Q: I have a nanobody designed against a PIN domain-containing protein.

The target: MIILDTSSVLAIARGHRKLLRVADNAAASPFRHLLVPALCLMQAEITDAGSGMSALALPGIDIEPLDTVSSVAVATMVRDGLGGPDVCHALYASLPSPQRPQTDLILTDREDDYPPGTVTVDIDDDRLDD

The starting nanobody: EVQLLESGGGLVQPGGSLRLSCAASGFTISDKYMSWVRQAPGKGPEWVSGINSVRDATYYAASVKGRFTISRDNSKNTLYLQMNSLRAEDTAVYYCARLGKSGKVADAYPRGQGTLVTVSS

Folding the sequences together gives this model.
């Protein structure tokens, strides 16, 4: 899984070439999925109306929903000062779970918004090229 | 009164092991992102490891990954750092801290005095 935070959603909506290629590759691969946390979608739509819906129009992009468990977990991290609700939902989505035992990567232009040790890659990183 | 008390440091040969402890009082660590930070003589602070209260997810600086293990005992309100395969570059004063994004310390949670780890032949 690769996680697209608020900044990645906005960048896709604005035509960011590397992220559009990442989305094309994910749509063609059974092993790569792009995940937008629901609170990141919400924040993108607040910032630029239509931005989240434009990103979700691309194949290979799915939503990480906010449910009872994730709502409480996100709230805990926000109270702990790890970031705003969108940052903490992305952080939550990146955490290992029984279904995904490894830490998932967050694509972002806001690496400094995450606590130390979070696995982030800048959206302009050369590793995103073919 | 919020306090963090580090212990377990000492002199150890390269390749050796130490276990650091951090006893917290005045607050509960079970719902906090807790970190170990170290400071070598004449250097700035370096984040070493963290543990998130959510799923007890653990994080490590590249320089210590695979050698150090962070853990906690919520019943004792105590944070631990198991340090194995110690190297000279691990010599530092080690502190536990409550850190947020970008390594910022929450204002209400002061660092303790630290515990000195010296790795020397």
């Amino acid at each position: 899984m690769i996680i697209l935070d608020t900044s990645s959603v906005l960048a896709i909506a604005r035509g960011h070439r590397k992220l559009l290629r990442v989305a094309d590759n994910a749509a063609a691969s059974p092993f790569r999925h792009l995940l937008v946390p629901a609170l990141c979608l919400m924040q993108a739509e607040i910032t630029d109306a239509g931005s989240g819906m434009s990103a979700l129009a691309l194949p290979g992009i799915d939503i990480e929903p906010l449910d009872t468990v994730s709502s409480v977990a996100v709230a805990t991290m926000v109270r702990d000062g790890l970031g705003g609700p969108d940052v903490c939902h992305a952080l939550y989505a990146s955490l290992p779970s029984p279904q995904r035992p490894q830490t998932d990567l967050i694509l972002t232009d806001r690496e400094d918004d995450y606590p130390p040790g979070t696995v982030t890659v800048d959206i302009d990183d050369d590793r995103l090229d073919d | 009164e919020v306090q963090l008390l580090e212990s377990g440091g000492g002199l150890v040969q390269p390749g050796g092991s130490l276990r650091l402890s951090c006893a917290a009082s005045g607050f509960t660590i079970s719902d906090k992102y807790m970190s170990w930070v170290r400071q070598a003589p004449g250097k700035g602070p370096e984040w070493v490891s963290g543990i998130n209260s959510v799923r007890d997810a653990t994080y490590y600086a590249a320089s210590v990954k695979g050698r150090f293990t962070i853990s906690r005992d919520n019943s004792k309100n105590t944070l631990y750092l198991q340090m194995n395969s110690l190297r000279a570059e691990d010599t530092a004063v080690y502190y536990c801290a409550r850190l947020g994004k970008s390594g910022k310390v929450a204002d209400a949670y002061p660092r303790g005095q630290g515990t000195l780890v010296t790795v020397s032949s």

How does it sit, numbering each chain sequentially?

A: Structures and binding outcomes alike are predictions from modeled complexes, not measurements. In CDR1, K32 and Y33 meet target D80, which also forms a salt bridge with R98 of CDR3. In CDR2, V54 nestles against target A73, M77, Y92 and L95, R55 reaches Y92, and Y59 covers G117 and T118. Framework W47 rests on target P116 and G117.

Q: What does R55W in CDR2 do together with K101D in CDR3?

A: This mutant scores far below the start. R55 hydrogen-bonds to target Y92 and the P96 backbone, while K101 only grazes target G81. The mutant has no reliable pose, and neither swap can be blamed alone.

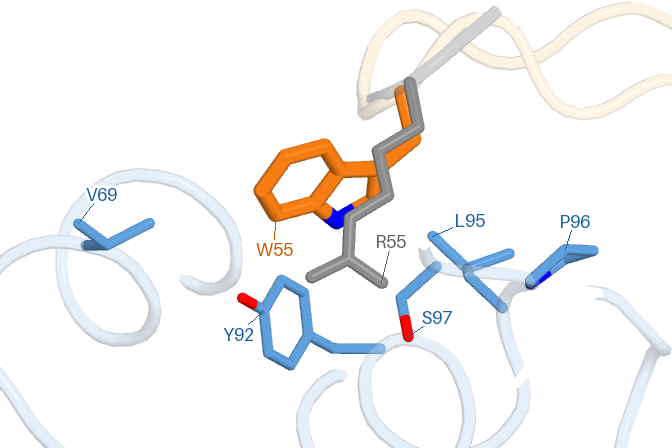
R55W overlaid on the earlier pose, with the old side chain gray, the new one orange, and target residues including Y92 and P96 blue. Dashes in these pictures mark polar contacts in a single prediction; the discussion ignores those that don't recur across predictions.

Q: And S53A in CDR2?

A: It is predicted to bind worse. The serine just brushes target T76, and the alanine mutant cannot be placed with confidence. So faint a contact hardly explains the loss.

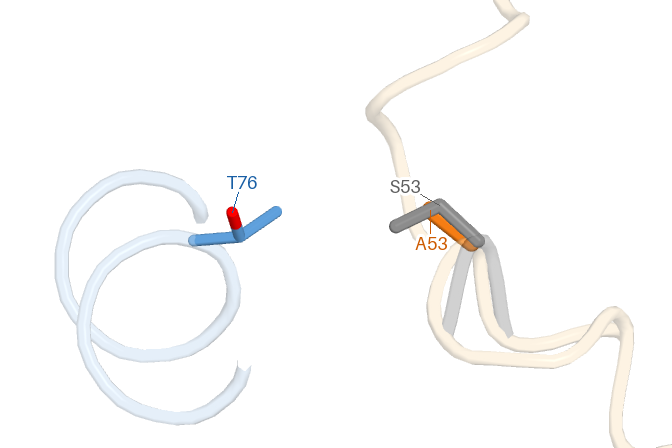
S53A beside target T76.

Q: What about Y33R in CDR1?

A: The predicted effect is strongly negative. Y33 lies against target L82 and P115, hydrogen-bonds to the P116 backbone, and uses its own backbone to bond with D80. The mutant's pose is uncertain, but a flexible, charged chain probably replaces that ring poorly.

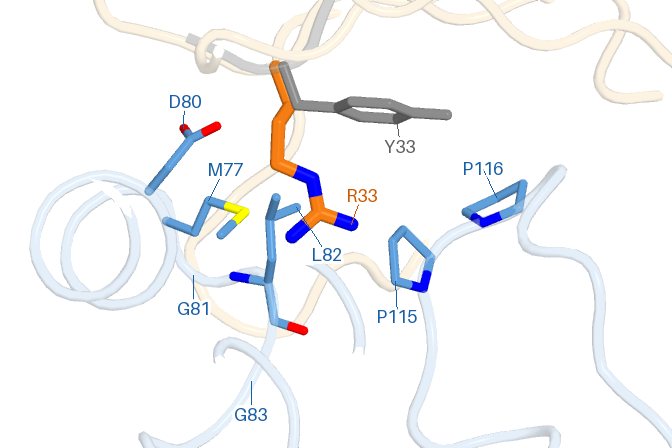
Y33R overlaid on the earlier pose, near target D80, L82, P115 and P116.

Q: Suppose Y59I in CDR2 is paired with G103F in CDR3.

A: The pair is predicted to impair binding severely. It removes the ring over target G117 and T118 and adds bulk where glycine skims P116. Either could be responsible, and no dependable pose emerges.

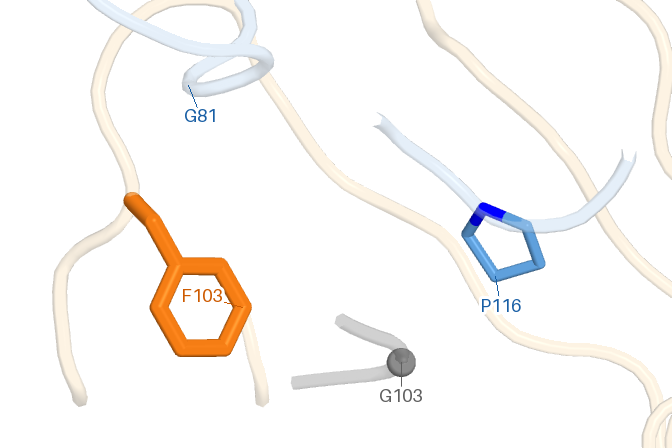
G103F overlaid on the earlier pose, near target G81 and P116.

Q: How does S102K in CDR3 fare?

A: It scores far above the start and becomes the parent, the design that further swaps build on. Serine only skirts the target. Lysine makes backbone-to-backbone hydrogen bonds with target D112 and Y114, lies along D112, P115, P116 and T118, and hydrogen-bonds to T120 and the T118 backbone. Its reach seems to anchor the loop, although binder Y59 loses contact with T118.

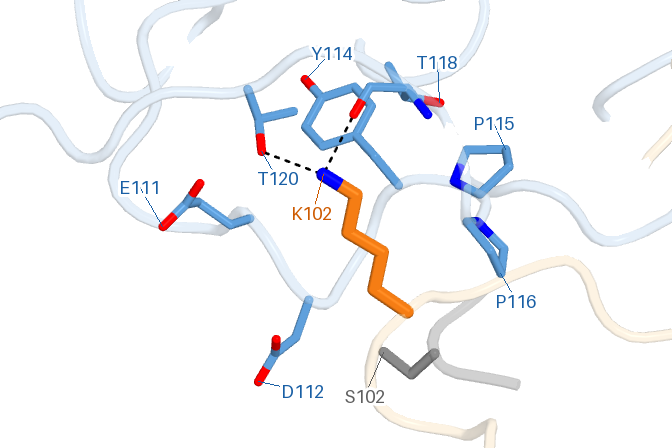
S102K among target D112, Y114, P115, T118 and T120.

Q: What of L99W, also in CDR3?

A: Predicted binding is much worse than the parent's. Leucine touches target P116, and tryptophan adds L82 and P115, but binder K102 loses its hold on target D112. The larger ring may push the loop out of position.

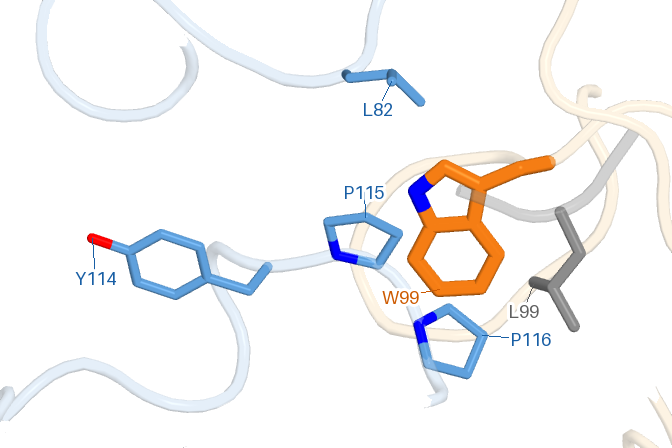
L99W near target L82, P115 and P116.

Q: And N52I in CDR2?

A: That scores below the parent. Isoleucine settles against target L82, L91 and L95, which asparagine scarcely reaches. However, binder R55 leaves L95, and K102 loses its backbone bonds to target D112 and Y114, which may outweigh the added hydrophobic contact.

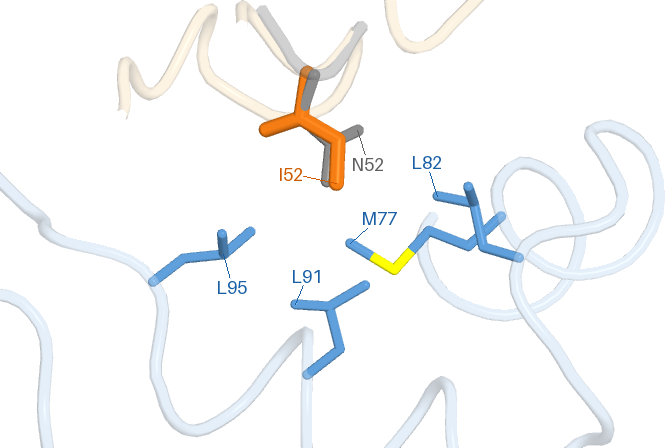
N52I facing target M77, L82, L91 and L95.

Q: What happens with K102I?

A: It is predicted to impair binding. Lysine's network from target D112 to T120 disappears, and isoleucine finds no lasting contact. A short, branched, nonpolar side chain cannot supply the same hydrogen bonds, which likely matters here.

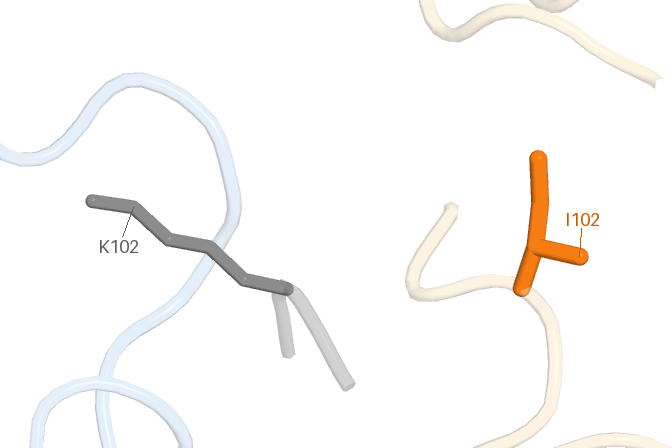
K102I with the old binder overlaid on the new pose, and no target residue close enough to draw.

Q: How about R55Y by itself?

A: The mutant scores far below the parent and has no trustworthy pose. Arginine leans on target Y92 and L95 and hydrogen-bonds to Y92 and the P96 backbone. An aromatic ring apparently cannot reproduce that arrangement, which also fits the mutant carrying R55W.

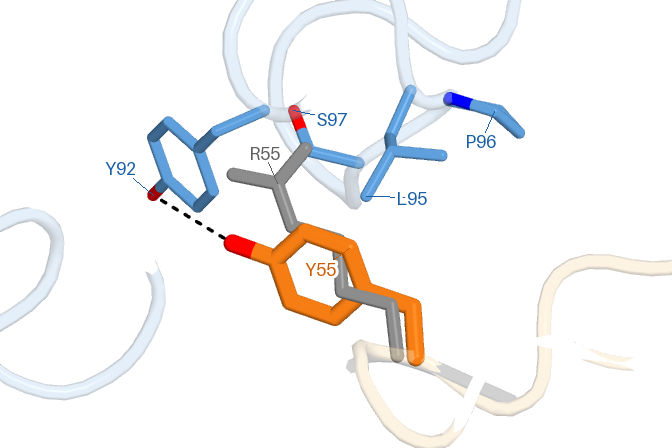
R55Y near target Y92, L95, P96 and S97.

Q: And Y33M?

A: It is predicted to bind far worse, with its placement unresolved. Methionine is hydrophobic, but offers no flat ring for target L82 and P115 and no hydroxyl for the P116 backbone. Taken with Y33R, this suggests that tyrosine's particular shape and chemistry matter.

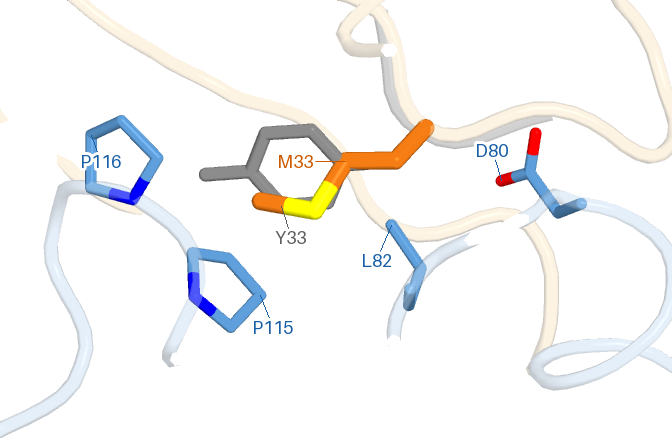
Y33M overlaid on the earlier pose, beside target D80, L82, P115 and P116.

Q: What does G100R do in CDR3?

A: It is predicted to improve binding, so it joins S102K in the parent. Glycine makes only glancing contacts, whereas arginine rests on target L82 and hydrogen-bonds to the D80 backbone, plausibly filling unused space. Binder K101 also gains contact with target D113, while K102 gives up P116.

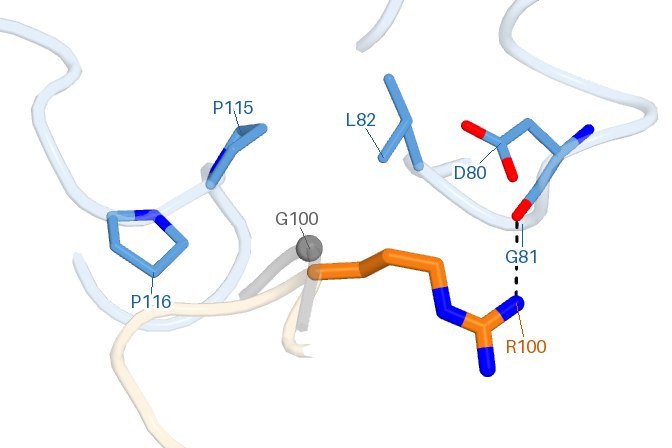
G100R near target D80, G81 and L82.

Q: And K101L next door?

A: The predicted effect is large and negative. In this parent, K101 lies against target D113 and hydrogen-bonds to the L82 and D113 backbones. Leucine merely skims D112 through P116, suggesting that the position needs a long hydrogen-bond donor.

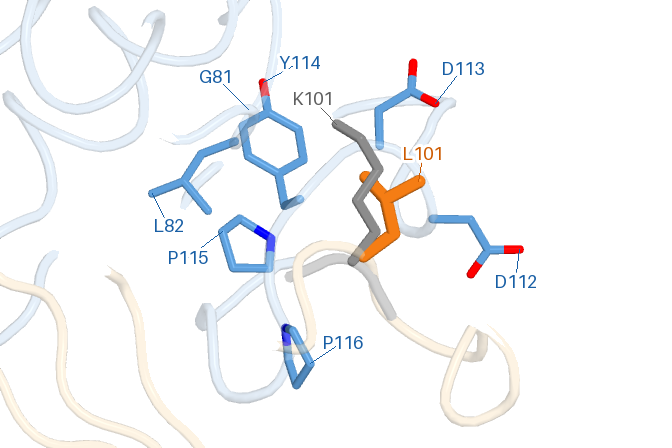
K101L near target L82, D112 and D113.

Q: What if N52M in CDR2 comes with R98K in CDR3?

A: Together they score above the parent, and both carry forward. Methionine sits against target L82, which asparagine only grazed. K98 loses arginine's salt bridge and hydrogen bond to target D80, but binder R100 takes up a salt bridge there and gains contact with G81. Meanwhile K102 stops packing against target T118. Neither swap can be credited alone.

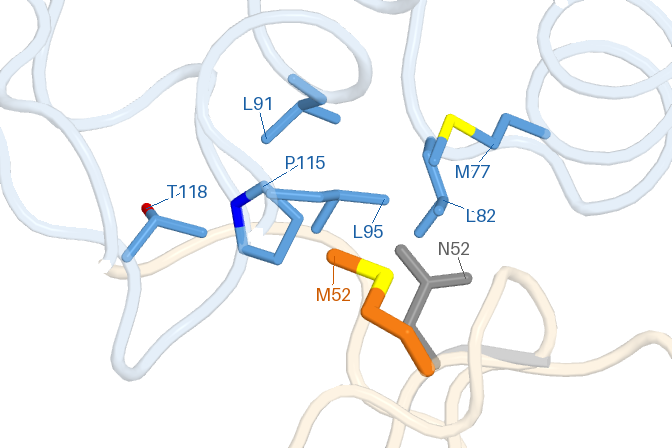
N52M among target M77, L82, L91 and L95.

Q: How does Y59L in CDR2 compare?

A: It scores about level, so the parent keeps tyrosine. Here Y59 covers target G117 and T118, while leucine retains only G117. Other contacts shift, with binder K102 regaining T118 and M52 and A57 meeting target L95, perhaps offsetting the losses.

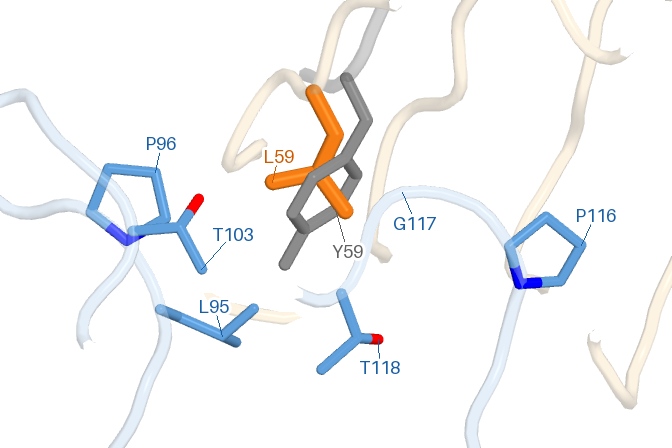
Y59L near target L95, G117 and T118.

Q: What about R100P with K101G?

A: That mutant is predicted to bind much worse. Proline forfeits the salt bridge to target D80 and the contact with L82, and glycine trades target D113 for a backbone bond to G81. Binder K98 picks up D80, but K102 loses its backbone bonds to target D112 and Y114. The two swaps probably reshape CDR3, though their shares cannot be separated.

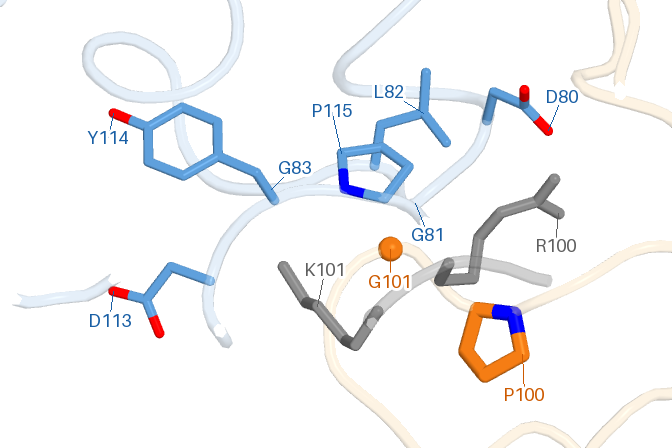
R100P and K101G near target D80, G81, L82 and D113.

Q: And M52Y?

A: The predicted effect is negative. Tyrosine keeps methionine's contact with target L82 and adds M77 and L95, with further contacts gained elsewhere. These changes do not explain the decline.

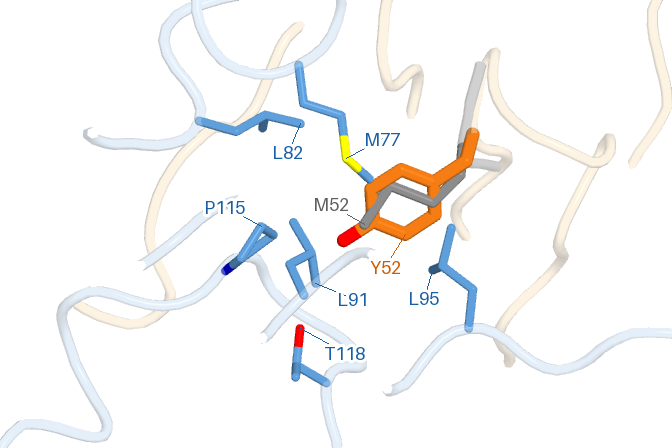
M52Y among target M77, L82 and L95.

Q: Which design comes out best overall?

A: The one carrying N52M, R98K, G100R and S102K. It scores far above the start, and its interface is predicted with confidence.

Its sequence: EVQLLESGGGLVQPGGSLRLSCAASGFTISDKYMSWVRQAPGKGPEWVSGIMSVRDATYYAASVKGRFTISRDNSKNTLYLQMNSLRAEDTAVYYCAKLRKKGKVADAYPRGQGTLVTVSS

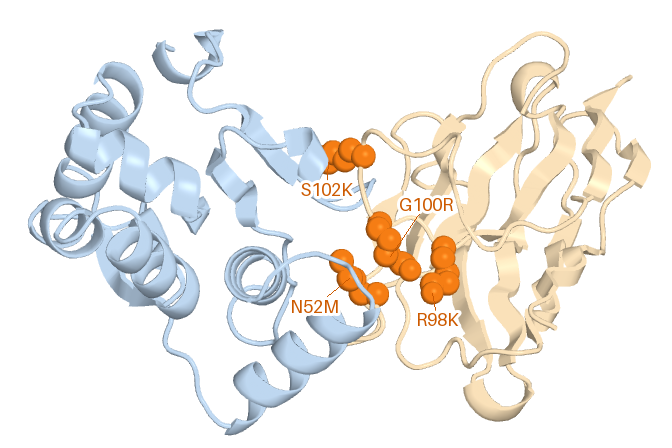
The whole final complex, with the target pale blue, the binder pale orange, and side chains that differ from the start as orange spheres.

Q: So what does this target want from a binder?

A: The predictions favor long, positively charged side chains in CDR3: R100 pairing with target D80, K101 against D113, and K102 spanning D112 to T120. Many of their hydrogen bonds go to the target's backbone, so reach probably matters alongside charge. They also favor keeping binder Y33 against target L82 and P115, and R55 at target Y92 and P96. Binder W47 and V54 supply nonpolar contact, though no swap tests them. Position 59 accepts tyrosine or leucine, and methionine at 52 does well in the company of K98.

The predictions argue against aromatics at 55, tryptophan at 99, isoleucine or tyrosine at 52, and nonpolar replacements for K101 or K102. Extra hydrophobic contact is no guarantee of better predicted binding, especially when K102 loses its backbone bonds along the way.